Q: A site that mixes greasy side chains, charged groups and loops poses a chemical problem: a binder must cover the nonpolar parts without burying a charge that has no partner. The site here is on the Detocs response regulatory protein DtcB, from Gammaproteobacteria.

The target sequence: MILIVEDDAHKSSQILELVNLVIGSGAEVKLVDNVMDAVRFLFEMTPEKIILDMSLPSHKALPGQGTPVPLPTGGIEVLLELRMKSHMGLPILILTQYPEIEIEDEPVPVAESALTFQEEYGFTDIEACYYDHNDSKPWKQKTMEFLKS

The starting design, a 94-residue minibinder: MSQIEKVLEILKELEEALEKNPNDAKKHRKQLKENYPILKEFAEEYPKKYPDITTIIDILISPEFLELEDAEFNFRLNFSTRLLIRHIERRLKK

Folding the sequences together gives this model.
Amino acid sequence: MILIVEDDAHKSSQILELVNLVIGSGAEVKLVDNVMDAVRFLFEMTPEKIILDMSLPSHKALPGQGTPVPLPTGGIEVLLELRMKSHMGLPILILTQYPEIEIEDEPVPVAESALTFQEEYGFTDIEACYYDHNDSKPWKQKTMEFLKS
Amino acid sequence: MSQIEKVLEILKELEEALEKNPNDAKKHRKQLKENYPILKEFAEEYPKKYPDITTIIDILISPEFLELEDAEFNFRLNFSTRLLIRHIERRLKK
Repeated sequence: MILIVEDDAHKSSQILELVNLVIGSGAEVKLVDNVMDAVRFLFEMTPEKIILDMSLPSHKALPGQGTPVPLPTGGIEVLLELRMKSHMGLPILILTQYPEIEIEDEPVPVAESALTFQEEYGFTDIEACYYDHNDSKPWKQKTMEFLKS
Repeated sequence: MSQIEKVLEILKELEEALEKNPNDAKKHRKQLKENYPILKEFAEEYPKKYPDITTIIDILISPEFLELEDAEFNFRLNFSTRLLIRHIERRLKK
């Protein structure tokens, strides 16, 4: 079971294509597009792997409400819920369109963020990769390697 | 006590109630409703200064939220309470 937390339809479809390529059409995948539904899933089940965006809406809109604005640190909220449940050993790939991640009020370059997540939150199997719209080869290769691990 | 500190106190009391009686939706609905004046005043006063907080508060005080079935109400209230406490504490540097 792979949990994918991503609110961009184009990006999520690209990730799903890589899952199908690497694992096949029988792969068990859960796609959620907000922090609340990710937390709901994690309350009920423990995935084998997580692919996680940083900028995420906090929740799914109720009927009659406007669309929630993405939180730039929405993915941090998912990590904090994992930490509260003592799940810091799960394999996590952060795949973000931003060159930096704000961790404890400090901007951290994506390439350096895995060490910061280990030091600040205790995650032992976490990686981060920049999702580049203009050069998809590096993040696709990283994602495929993550899926095979 | 500042308005944001009053909101934090309300949320911590809700968090405690949800931990002690996680399935008692009647109690939690009553507790939330009792605090509507303070929550509403905060959300109307600070939408530009604290948009991450006031957006979520507006959901909690909406008619649509109160009409949720008990299990969904309890889950969303618990999630939102924890999220709001974290955001407020970061702003207060606690």

How do the two meet?

A: Every structure and outcome here is a computed prediction, and none is a measurement. On binder helix 5, F75 lies against target M36 and R40, and F79 against target V35, M36 and V39. Binder E72 pairs with target R40, while binder R82, R86, H87 and R90 engage the target's acidic E77 and E81. Binder I59, S62, E64 and F65 meet a target loop bearing H59, L62 and Q65. Each variant is made from the best binder so far, the working design.

Q: What does F75M+F79I+R82F+H87F do to the strength of the complex?

A: It is predicted to weaken it greatly. The variant cannot be placed reliably, so its contacts are unknown. It gives up both rings that lie on target M36, along with the side chains that make a salt bridge to target E81 and a hydrogen bond to target E77. Any of these losses could matter, and the starting design stays.

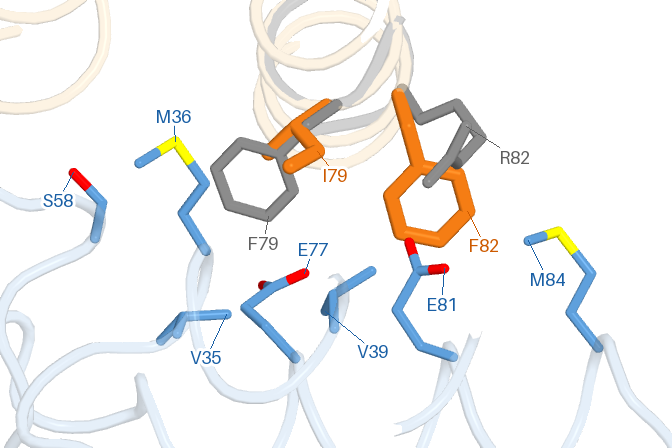
F79I and R82F laid onto the earlier pose near target V35, M36, V39, E81 and M84, with old side chains gray, new ones orange and target residues blue. Each close-up shows one of several predicted models, with close polar atoms joined by dashes; the text follows the consensus of the predictions, so the two can differ.

Q: How's binding affected by F79T+R82Y+L83D?

A: Very negatively, in the prediction, and again no dependable arrangement emerges. Threonine offers much less nonpolar surface than binder F79, tyrosine lacks the charge that pairs with target E81, and aspartate puts an acid where leucine rests on target E77. Each is a plausible cause, and none is kept.

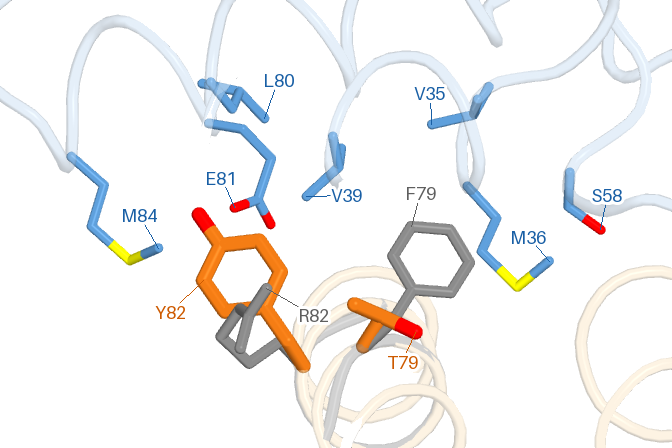
F79T and R82Y laid onto the earlier pose near target V35, M36, V39, E81 and M84.

Q: Evaluate I59T: better binder, worse binder, or equivalent?

A: Equivalent, as modelled. The isoleucine in binder helix 3 leans on target H59. Threonine keeps that contact, adds a hydrogen bond to it and reaches target L62, while binder I56 meets target S58. A new hydrogen bond may only repay the cost of shedding water. The working design is unchanged.

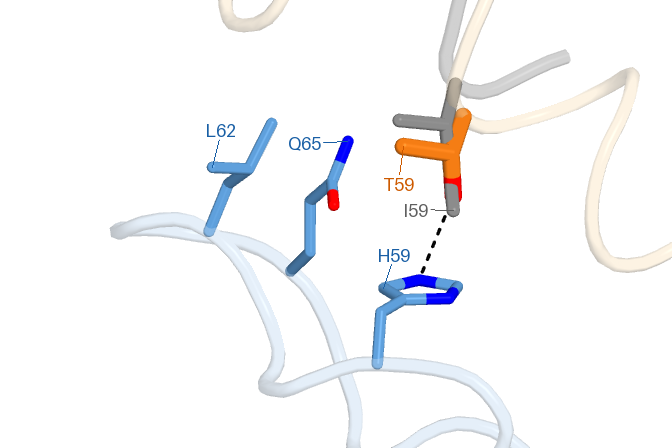
I59T beside target H59, L62 and Q65.

Q: After L68F+R76Q+L83F+H87N, is this a worse binder than the working design?

A: Yes, it is predicted to bind worse, and it is dropped. Binder Q76 stays on target M36 while removing a positive charge near target R40, and binder F83 reaches target S58 and L71 as well as E77. However, binder N87 loses the histidine's hydrogen bond to target E77. Binder loop position 68 gives up its faint touch on target L62, and binder E64 and F65 leave that leucine too. These losses may outweigh the gains, but no single mutation can be blamed.

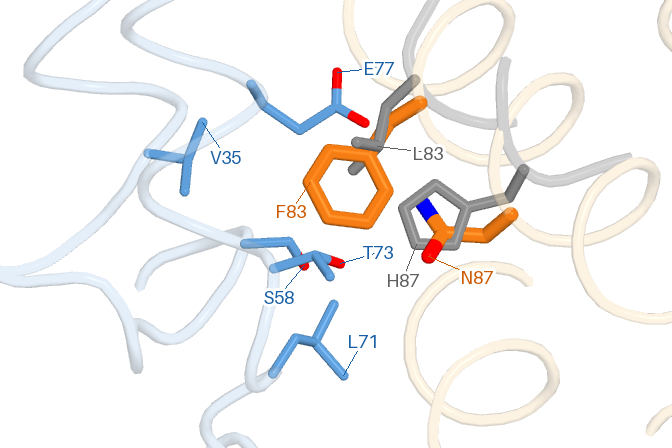
L83F and H87N near target S58, L71, T73 and E77.

Q: What does F79N do to the strength of the complex?

A: It weakens it sharply in the prediction, leaving no trustworthy binding geometry. This isolates binder F79, whose ring covers target V35, M36 and V39. A small polar amide is a poor partner for those nonpolar side chains, so the ring appears to be an anchor, and it stays. Its loss could also account for the earlier variants carrying F79I and F79T.

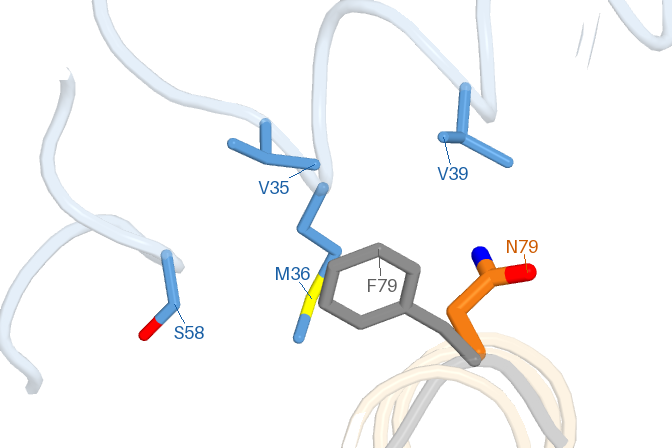
F79N with target V35, M36, V39 and S58.

Q: How's binding affected by S62F?

A: Positively, according to the prediction. The serine, in a binder loop, hydrogen-bonds to target Q65. Phenylalanine instead lies across target L62, G64 and Q65, and covering that loop is probably worth more than the polar bond. Elsewhere, binder R86 gains contact with target L80, and binder E64 slips from target L62. S62F enters the working design.

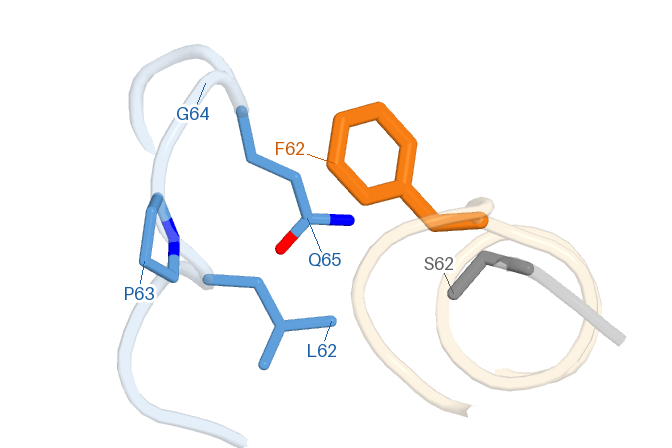
S62F beside target L62, P63, G64 and Q65.

Q: Is the variant with I59L+E64A better, worse or equivalent?

A: A better binder, as computed, so both mutations carry forward. Binder L59 extends from target H59 to target L62, and binder D58 gains a backbone hydrogen bond with target Q65, although binder F79 and S80 lose contact with target H59. Alanine in binder helix 4 only grazes target L62 and P63, as the glutamate does. Leucine's shape may fit better, or removing a charge beside nonpolar residues may help; the two are not separated.

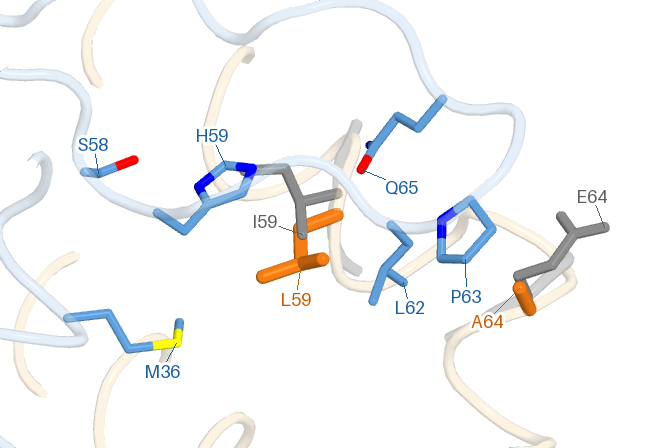
I59L and E64A near target H59, L62, P63 and Q65.

Q: With L11M, does the binder fall behind the working design?

A: No, it is expected to bind about the same. Position 11, in binder helix 1, makes no lasting contact with the target as either residue. A few contacts appear elsewhere, including binder F75 with target V39, but bring no clear benefit. The variant is set aside.

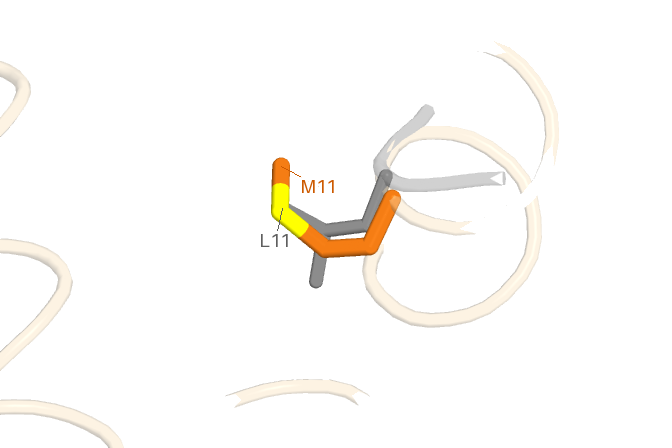
L11M, with no target residue close enough to be drawn.

Q: What does L59E do to the strength of the complex?

A: Nothing notable is predicted, and leucine stays. Glutamate rests on the same target residues, H59 and L62, perhaps using its nonpolar stem while its charge stays in water. Together with I59T, this suggests that binder position 59 accepts quite varied chemistry.

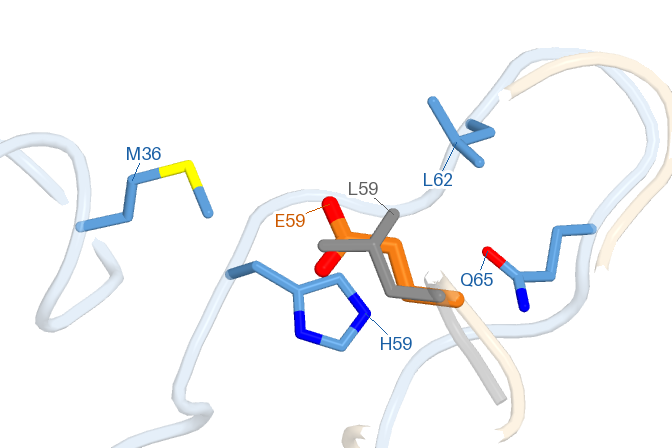
L59E near target M36, H59, L62 and Q65.

Q: How's binding affected by T55Y+F62N+F75W+H87I?

A: It isn't, really, in the prediction. Threonine in binder helix 3 only brushes the target, whereas tyrosine hydrogen-bonds to the backbone of target H59 and A61 and lies against target H59, Q65, P68 and V69. Binder W75 adds contact with target V39. On the other hand, binder N62 keeps only target L62, binder F65 and L68 leave that leucine, and binder I87 trades a hydrogen bond to target E77 for contact with target L71. Gains and losses may cancel, and the working design stands.

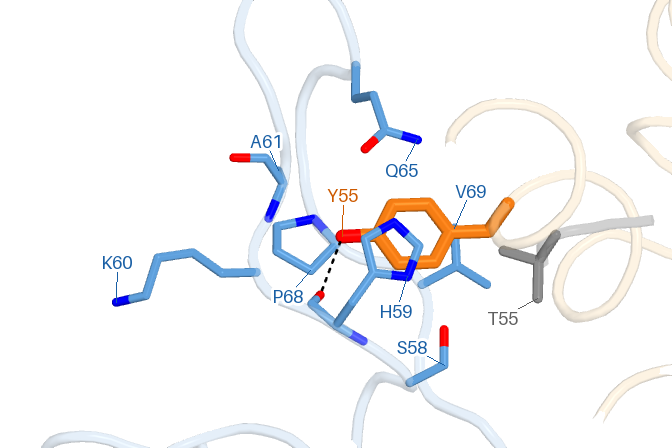
T55Y among target H59, A61, Q65, P68 and V69.

Q: Evaluate D52T+R76Q+L83K: better, worse or equivalent?

A: A far worse binder, as modelled, and it is discarded. Binder position 52 still skims target L71, and binder Q76 keeps target M36 but loses arginine's hydrogen bond to the backbone of target K60. Binder K83 lies against target E77 without forming a salt bridge, while binder R90 switches from target E77 to target D105. The bond between binder D58 and target Q65 also goes. Burying lysine's charge in place of leucine may be costly, though that is not isolated.

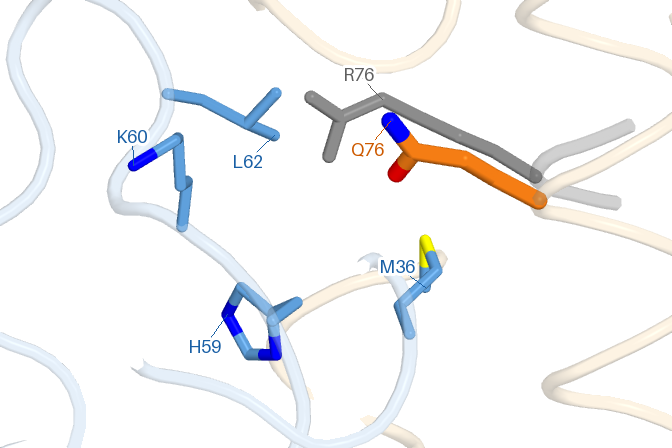
R76Q near target M36, H59, K60 and L62.

Q: After T55E+I61T+L83F, is this a worse binder than the working design?

A: No, it is predicted to bind better, and all three are kept. Binder E55 settles on target P68 and V69, which threonine only grazes. Binder F83 keeps leucine's contact with target E77 and adds target S58, while binder H87 now also rests against target E77. Binder position 61 has no persistent target contact either way. Fuller packing at 55 and 83 is a reasonable explanation, but the credit belongs to the set.

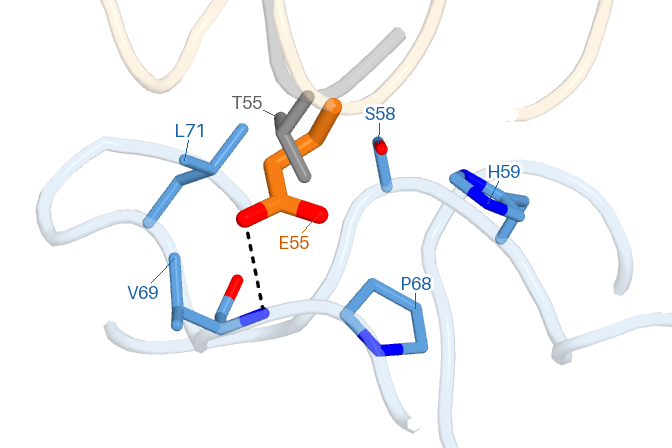
T55E beside target P68, V69 and L71.

Q: What does L11M+P51E+R76Q+H87N do to the strength of the complex?

A: It strengthens it in the prediction, giving a new working design. Binder M11 remains away from the target, and binder E51, like the proline, only skims target V69 and L71. Binder Q76 keeps target M36 without placing a like charge near target R40. Binder N87 preserves the hydrogen bond to target E77, and binder R86 gains a salt bridge with target E81, though binder E55 leaves target P68.

Relief of repulsion may contribute, but R76Q also appears in two losing variants, one of them with H87N. Any benefit therefore seems to depend on the accompanying mutations, or can be outweighed by them.

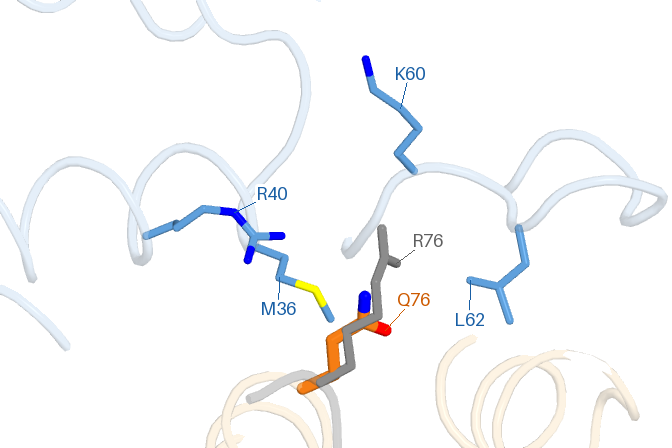
R76Q near target M36, R40, K60 and L62.

Q: How's binding affected by E55V?

A: Hardly at all, as computed. The glutamate touches target V69 and hydrogen-bonds to its backbone, while valine meets target L71 instead. Binder E51 picks up target V69, but several contacts lapse, including the salt bridge from binder R90 to target E77. The contacts don't explain why this costs so little. Glutamate stays.

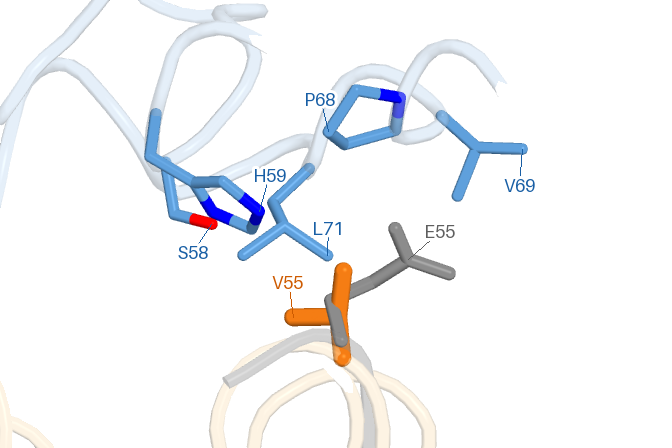
E55V beside target P68, V69 and L71.

Q: Does E72D make a better, worse or equivalent binder?

A: An equivalent one, by prediction. The shorter acid on binder helix 5 still forms the salt bridge with target R40, which suggests that either length serves. Among other shifts, binder F75 moves from target M36 to target F43, and binder R90 parts from target E77, with no clear net effect. The mutation is not adopted.

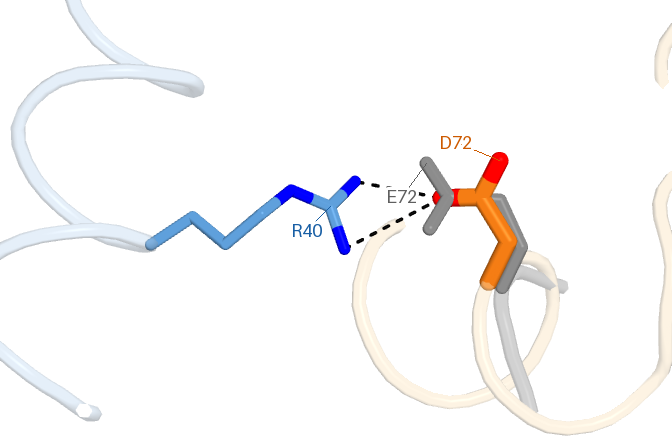
E72D beside target R40.

Q: Which design is best overall?

A: The one carrying L11M+P51E+T55E+I59L+I61T+S62F+E64A+R76Q+L83F+H87N. It is predicted to bind far better than the start, with a confidently modelled interface.

Its sequence: MSQIEKVLEIMKELEEALEKNPNDAKKHRKQLKENYPILKEFAEEYPKKYEDITEIIDLLTFPAFLELEDAEFNFQLNFSTRFLIRNIERRLKK

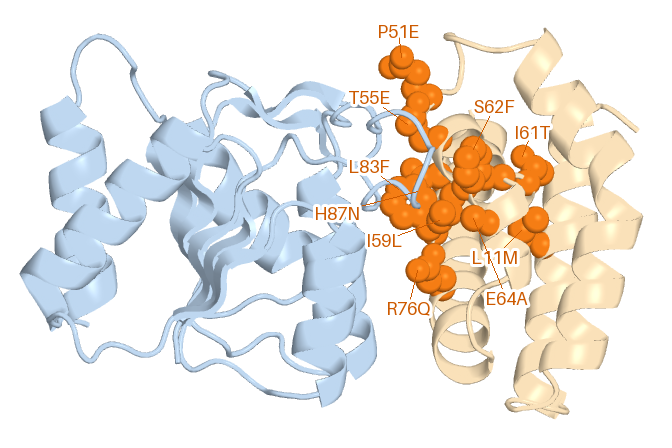
The whole final complex, with the target pale blue, the binder pale orange and side chains that differ from the start as orange spheres.

Q: What does this target want from a binder?

A: The predictions favor nonpolar cover for target V35, M36 and V39, supplied by binder F79 with F75 beside it. They also favor phenylalanine at binder position 62, across target L62, G64 and Q65, with binder L59, A64 and F65 gathered around that target leucine. Single mutations support F79 and F62 directly.

Around this packing, the best design matches charges. Binder R82, R86 and R90 face target E77 and E81, binder N87 hydrogen-bonds to target E77, and an acid at binder position 72 pairs with target R40. The binder's neutral Q76, aromatic F83 and E55 are favored only as parts of combinations, and its positions 55 and 59 tolerate some variety.

The predictions argue most clearly against a small polar residue at binder position 79. Less certainly, they disfavor a charge of either sign at binder position 83 and the replacement of binder R82, since those appear only alongside other mutations in variants that fare far worse.